# Substitutions in a minibinder against a streptococcal acetyltransferase

The target is an acetyltransferase from Streptococcus.

Target sequence: MIELREISDENFHDCLHIDSGISKEDYVDSVEFSLAEAWSLRPFSHPKAIYNGMDLIGYVSLYCKDRNGEIINFVIDKQYQGKELGRKAVEVCIDYLQTEHSVTQISLPVHEKHLEARKFWKKLGFQESNNIEDDYIFMRRIL

Starting binder sequence: HPDTEEELIDLLQQLLREFQELQAMYIDAKARGASDEEIRAIQDAYDRVFEAFLSAMYQLKEVRK

All structures and binding outcomes described here are computed, not measured.

## Trial 1: R64K

R64K is predicted to bind worse than the starting design, which serves as the baseline. On binder helix 2, R64 forms a salt bridge with target E32 and a hydrogen bond to the backbone of target L16. The variant cannot be placed reliably on the target. Lysine keeps the charge, so arginine's reach or its forked guanidinium group may matter.

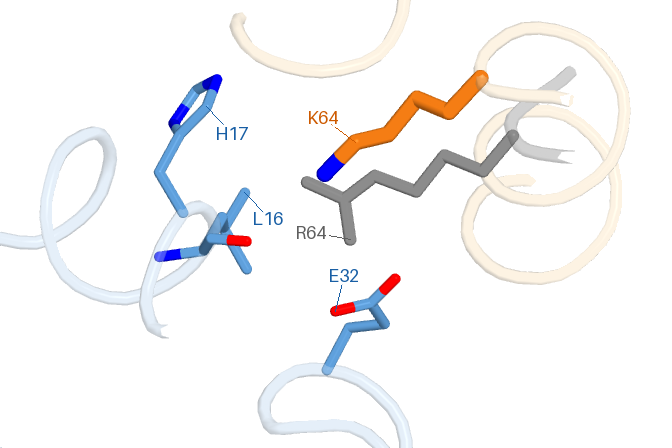
R64K, with the old side chain in gray, the new one in orange, and target L16, H17 and E32 in blue. Here and below, any dashes link polar atoms that lie close in one sampled model; the description keeps to bonds found in a majority of the models.

## Trial 2: R64I

R64I underperforms in silico, and its bound structure is uncertain. Isoleucine's side chain can make neither of arginine's polar interactions, which again suggests a need for a long, charged hydrogen-bond donor.

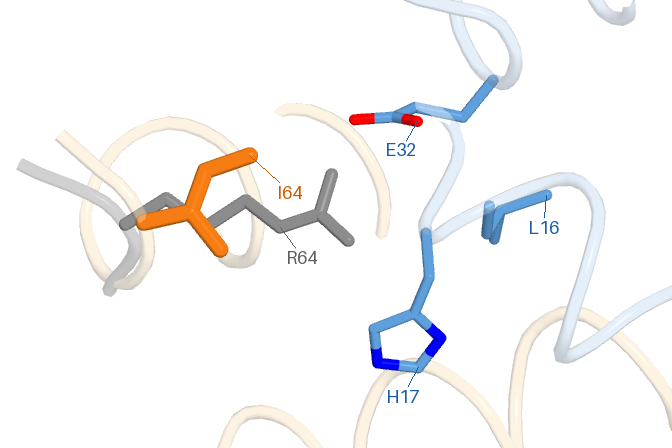
R64I, superimposed on the baseline pose, near target L16, H17 and E32.

## Trial 3: F19L

F19L gives a predicted loss. On binder helix 1, F19 rests against target W39. No dependable complex emerges with leucine, but the smaller side chain may cover the tryptophan less well in this baseline.

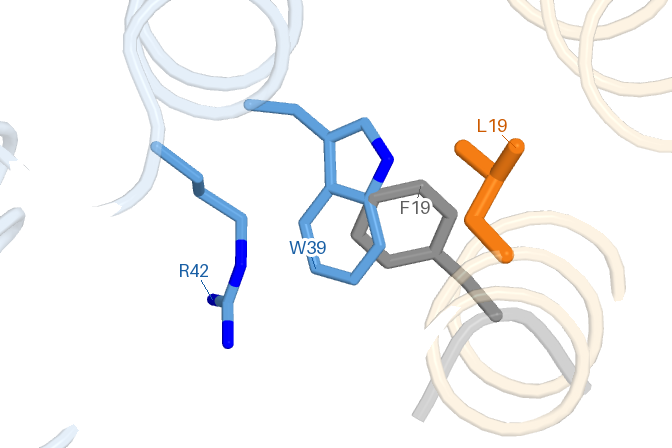
F19L beside target W39 and R42.

## Trial 4: M57F

M57F is predicted to be harmful. The flexible M57 on binder helix 2 lies against target E32 and F33. A rigid ring may be too bulky there, although the variant's placement is too uncertain to show a clash.

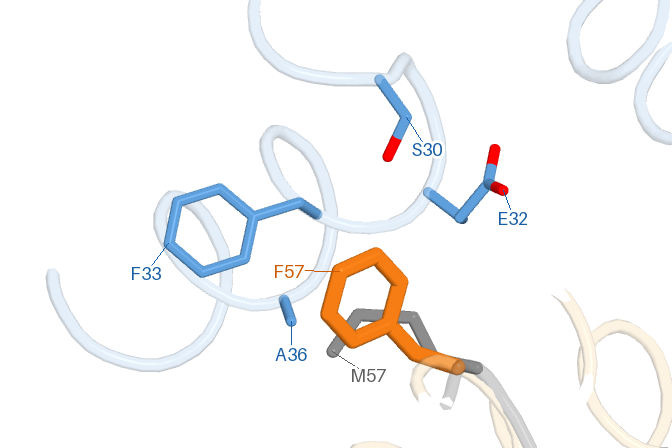
M57F with target S30, E32, F33 and A36.

## Trial 5: L16M + R64Y

With L16M + R64Y, predicted affinity is lower. Binder L16, on helix 1, contacts target F12 and W39. Methionine keeps that position nonpolar, whereas tyrosine cannot reproduce the salt bridge from R64 to target E32. The complex is not modelled reliably, and the two effects cannot be separated.

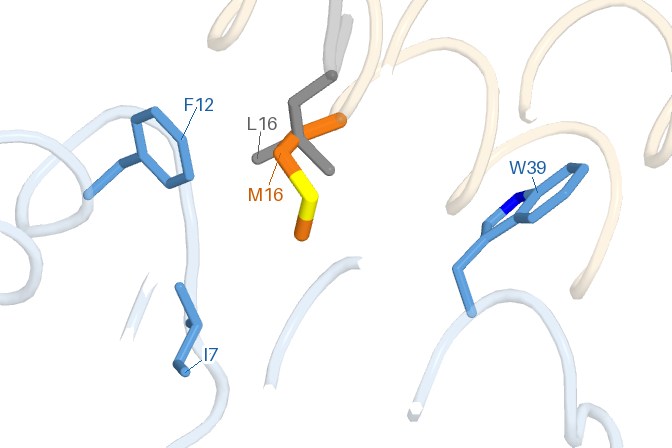
L16M near target I7, F12 and W39.

## Trial 6: R17N

R17N is predicted to bind worse. On binder helix 1, R17 lies along target D9 and forms a salt bridge with it. The new contacts are unknown, but short, neutral asparagine is probably a poorer partner for that carboxylate.

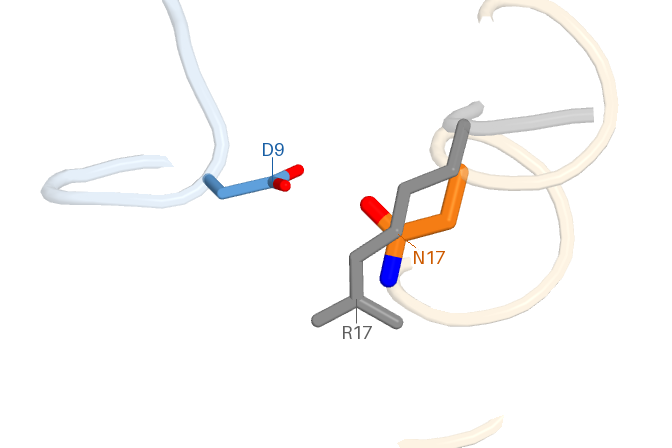
R17N beside target D9.

## Trial 7: L16G + R17G

L16G + R17G produces a predicted loss, with no clear binding mode. The pair removes the side chains that meet target F12, W39 and D9. Consecutive glycines may also destabilize helix 1, so several causes are plausible.

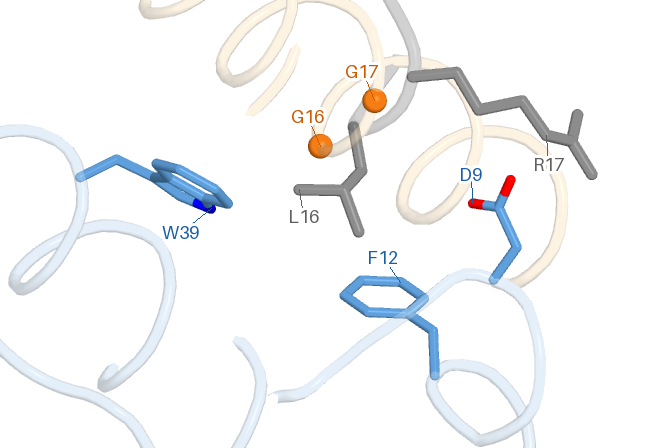
L16G + R17G with target D9, F12 and W39.

## Trial 8: Q13L + F19L

Q13L + F19L underperforms the baseline in silico and leaves the complex uncertain. On binder helix 1, Q13 touches target D9 and F12, and hydrogen-bonds to target H13 and the D9 backbone. Leucine's side chain cannot form those bonds. However, F19L alone also gives a predicted loss, so the cost of Q13L is unresolved.

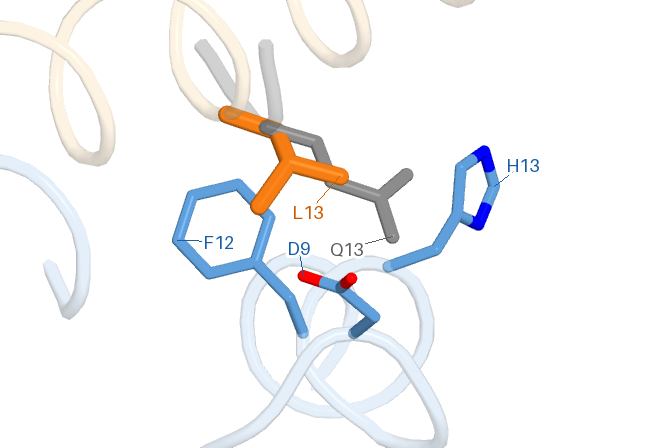
Q13L among target D9, F12 and H13.

## Trial 9: Y46Q + M57V

Y46Q + M57V is predicted to bind far better and becomes the baseline. On binder helix 2, Q46 keeps tyrosine's hydrogen bond to target R42 but gives up its packing there. V57 touches target E32 and F33, as methionine does. Elsewhere, binder Q23 gains a hydrogen bond to target R42, and binder F53 reaches target L35. The smaller side chains may let the helices settle more closely, but neither substitution can be credited alone.

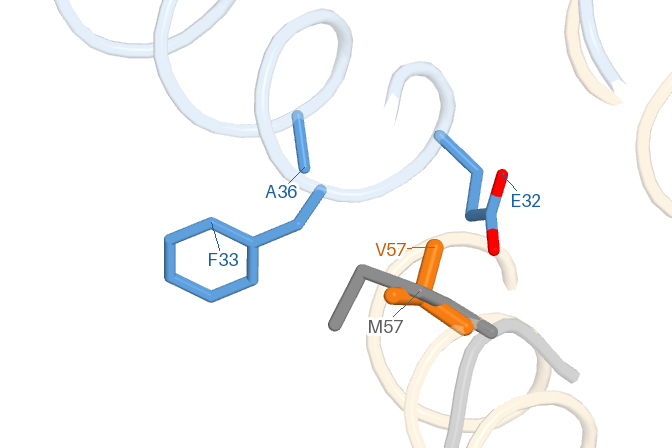
M57V beside target E32, F33 and A36.

## Trial 10: Q13M

Q13M brings a large predicted loss. In this baseline, binder Q13 still touches target D9 and F12 and hydrogen-bonds to the D9 backbone. The variant has no trustworthy bound structure. Methionine is similar in size but lacks the amide, which suggests that filling the space is not enough.

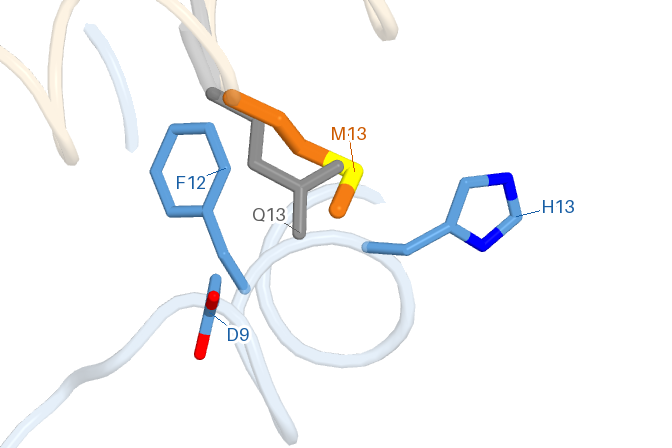
Q13M near target D9, F12 and H13.

## Trial 11: F53V

With F53V, predicted affinity is far lower. On binder helix 2, F53 spans target L35, A36 and W39, whereas valine only grazes A36. Binder Q20 gains contact with target W39, but binder F50 loses it, and binder R17 stops packing against target D9. Valine probably leaves this hydrophobic patch underfilled.

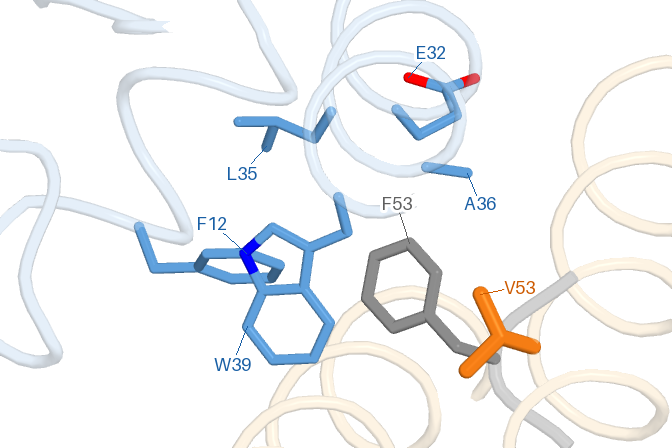
F53V with target F12, E32, L35, A36 and W39.

## Trial 12: Q13N

Q13N is predicted to bind far worse, and its position on the target is uncertain. Asparagine keeps the amide but is one methylene shorter, so it may not reach the backbone of target D9. Together with Q13M, this suggests that both length and hydrogen bonding matter.

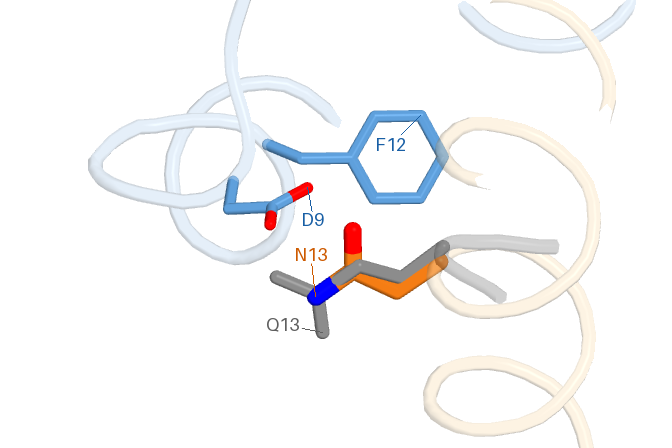
Q13N beside target D9 and F12.

## Trial 13: I9T

I9T is predicted to be harmless but offers no clear gain, so the baseline keeps I9. This helix 1 residue contacts target H13, L16 and H17, and threonine retains H13 and L16. The hydrogen bonds from binder E6 to target H17 and from binder R64 to the target L16 backbone disappear. Other contacts may compensate: binder Q20 bonds to the target I7 backbone, while binder F50 and F53 reach target S40 and F12, respectively.

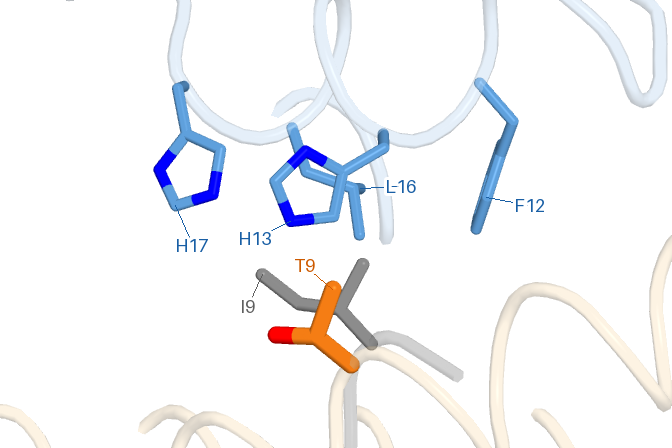
I9T among target F12, H13, L16 and H17.

## Trial 14: V57F

V57F underperforms by a wide margin in silico and yields no reliable complex. Binder V57 sits against target E32 and F33. Phenylalanine fares worse than both methionine and valine here, which is consistent with limited room.

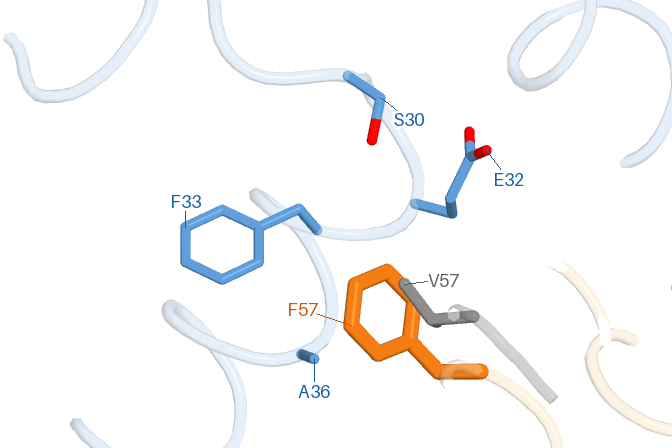
V57F near target S30, E32, F33 and A36.

## Trial 15: L60D

L60D is predicted to be very harmful. On binder helix 2, L60 leans against target E32. Aspartate would trade nonpolar packing for a negative charge beside another carboxylate. Repulsion is plausible, though the variant's contacts cannot be assigned.

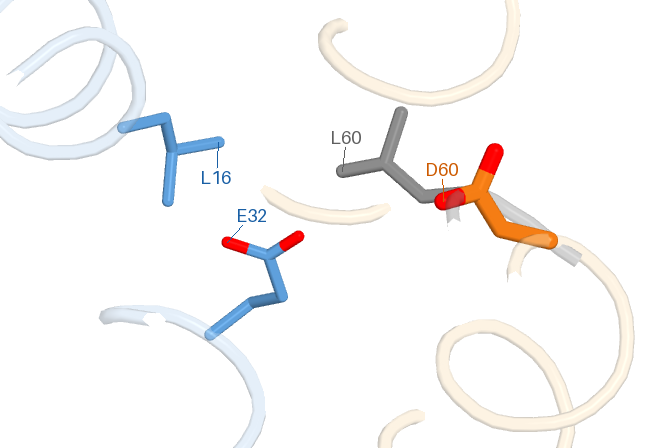
L60D beside target L16 and E32.

## Trial 16: L54H

L54H lowers predicted affinity. On binder helix 2, L54 contacts target F33, whereas histidine merely brushes target A36. The more polar ring seems a poor replacement for leucine against this aromatic surface.

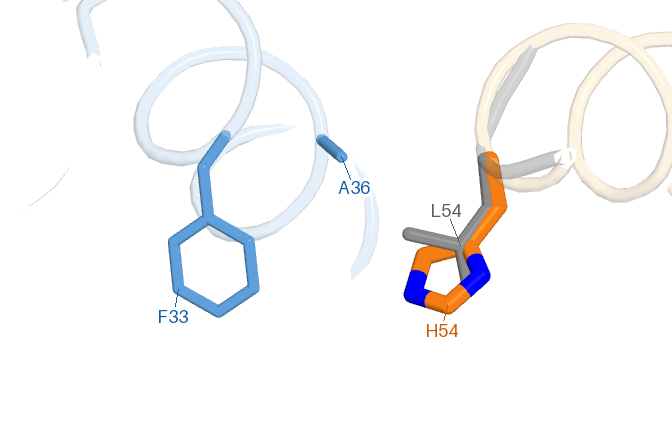
L54H with target F33 and A36.

## Trial 17: L16W

L16W gives a large predicted gain and is carried into the baseline. Where binder L16 touches target F12 and W39, tryptophan reaches target F12, L35 and P47 and hydrogen-bonds to the backbone of target I7. The indole probably fills a recess that leucine leaves partly empty, while also supplying an NH donor. Nearby, binder Q23 gains contact with target W39, binder F53 loses it, and binder F19 no longer touches target R42.

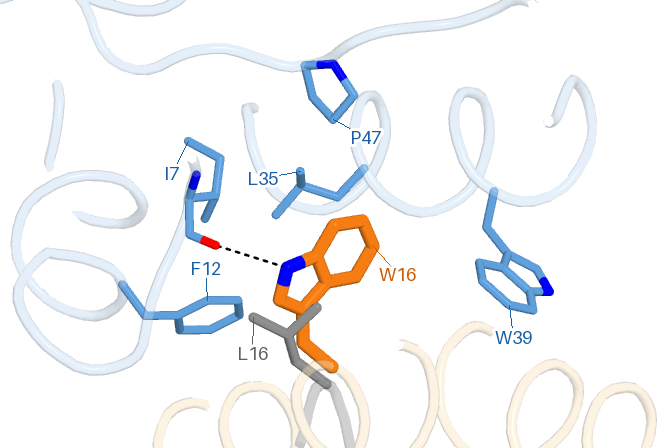
L16W among target I7, F12, L35, W39 and P47.

## Trial 18: L12K + L60R

L12K + L60R is predicted to bind far worse, with no dependable bound structure. Binder L12, on helix 1, covers target F12 and L16, while binder L60 meets target E32. Arginine could in principle pair with E32, but burying charge at either packing position may be costly. The trial does not separate the two.

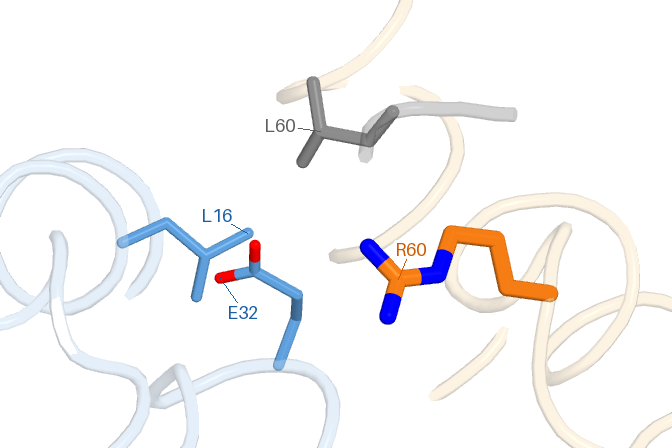
L60R, superimposed on the baseline pose, near target L16 and E32.

## Trial 19: F19L

F19L outperforms the baseline in silico and is kept. Both side chains contact target W39, so the contacts do not explain the gain. The same substitution is predicted to be harmful in trial 3, before Y46Q, M57V and L16W are present. Its effect thus depends on the surrounding sequence, perhaps through altered packing around W39.

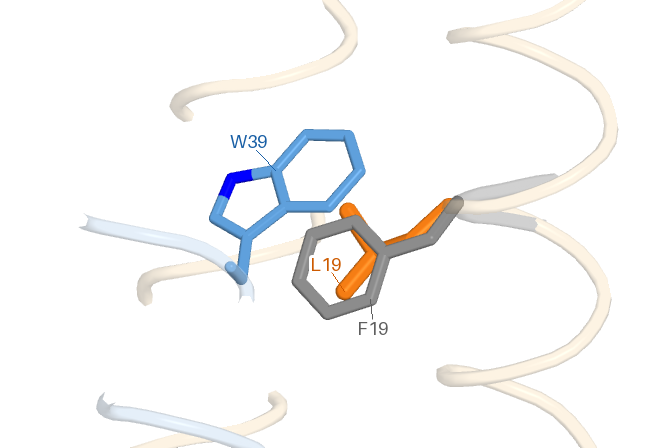
F19L beside target W39.

## The final design and what the target favors

The best design carries L16W + F19L + Y46Q + M57V. It is predicted to bind far better than the start, and its interface is modelled with confidence.

Final binder sequence: HPDTEEELIDLLQQLWRELQELQAMYIDAKARGASDEEIRAIQDAQDRVFEAFLSAVYQLKEVRK

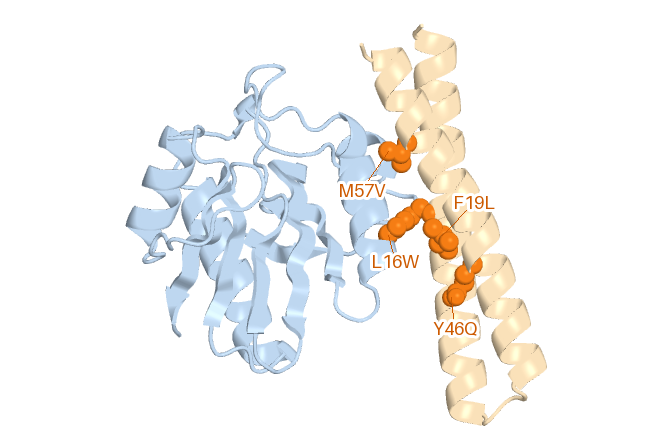
The final complex, with the target in pale blue, the binder in pale orange, and side chains that differ from the start as orange spheres.

The predictions favor a hydrophobic center with side chains sized to each site. Large aromatics suit binder position 16, where tryptophan meets target F12, L35 and P47, and position 53, where phenylalanine covers target L35 and A36. The hydrogen bond from W16 to target I7 is absent in the final model, so packing may be its steadier contribution. Compact valine suits position 57, at least alongside Q46. Leucine is favored at 54 and 60, probably at 12, and at 19 once the other substitutions are present. Position 9 tolerates threonine.

Around that center, the predictions favor polar groups with sufficient reach: glutamine at binder position 13 for the target D9 backbone, arginine at 17 for the D9 carboxylate, and arginine at 64 for target E32. Binder Q23 and Q46 supply hydrogen bonds to target R42.

The predictions disfavor shortening the side chains at binder positions 13, 17 and 64, removing the amide at 13, shrinking 53, or placing phenylalanine at 57, histidine at 54 or an acid at 60. Paired substitutions also caution against glycines at 16 and 17 and positive charges at 12 and 60.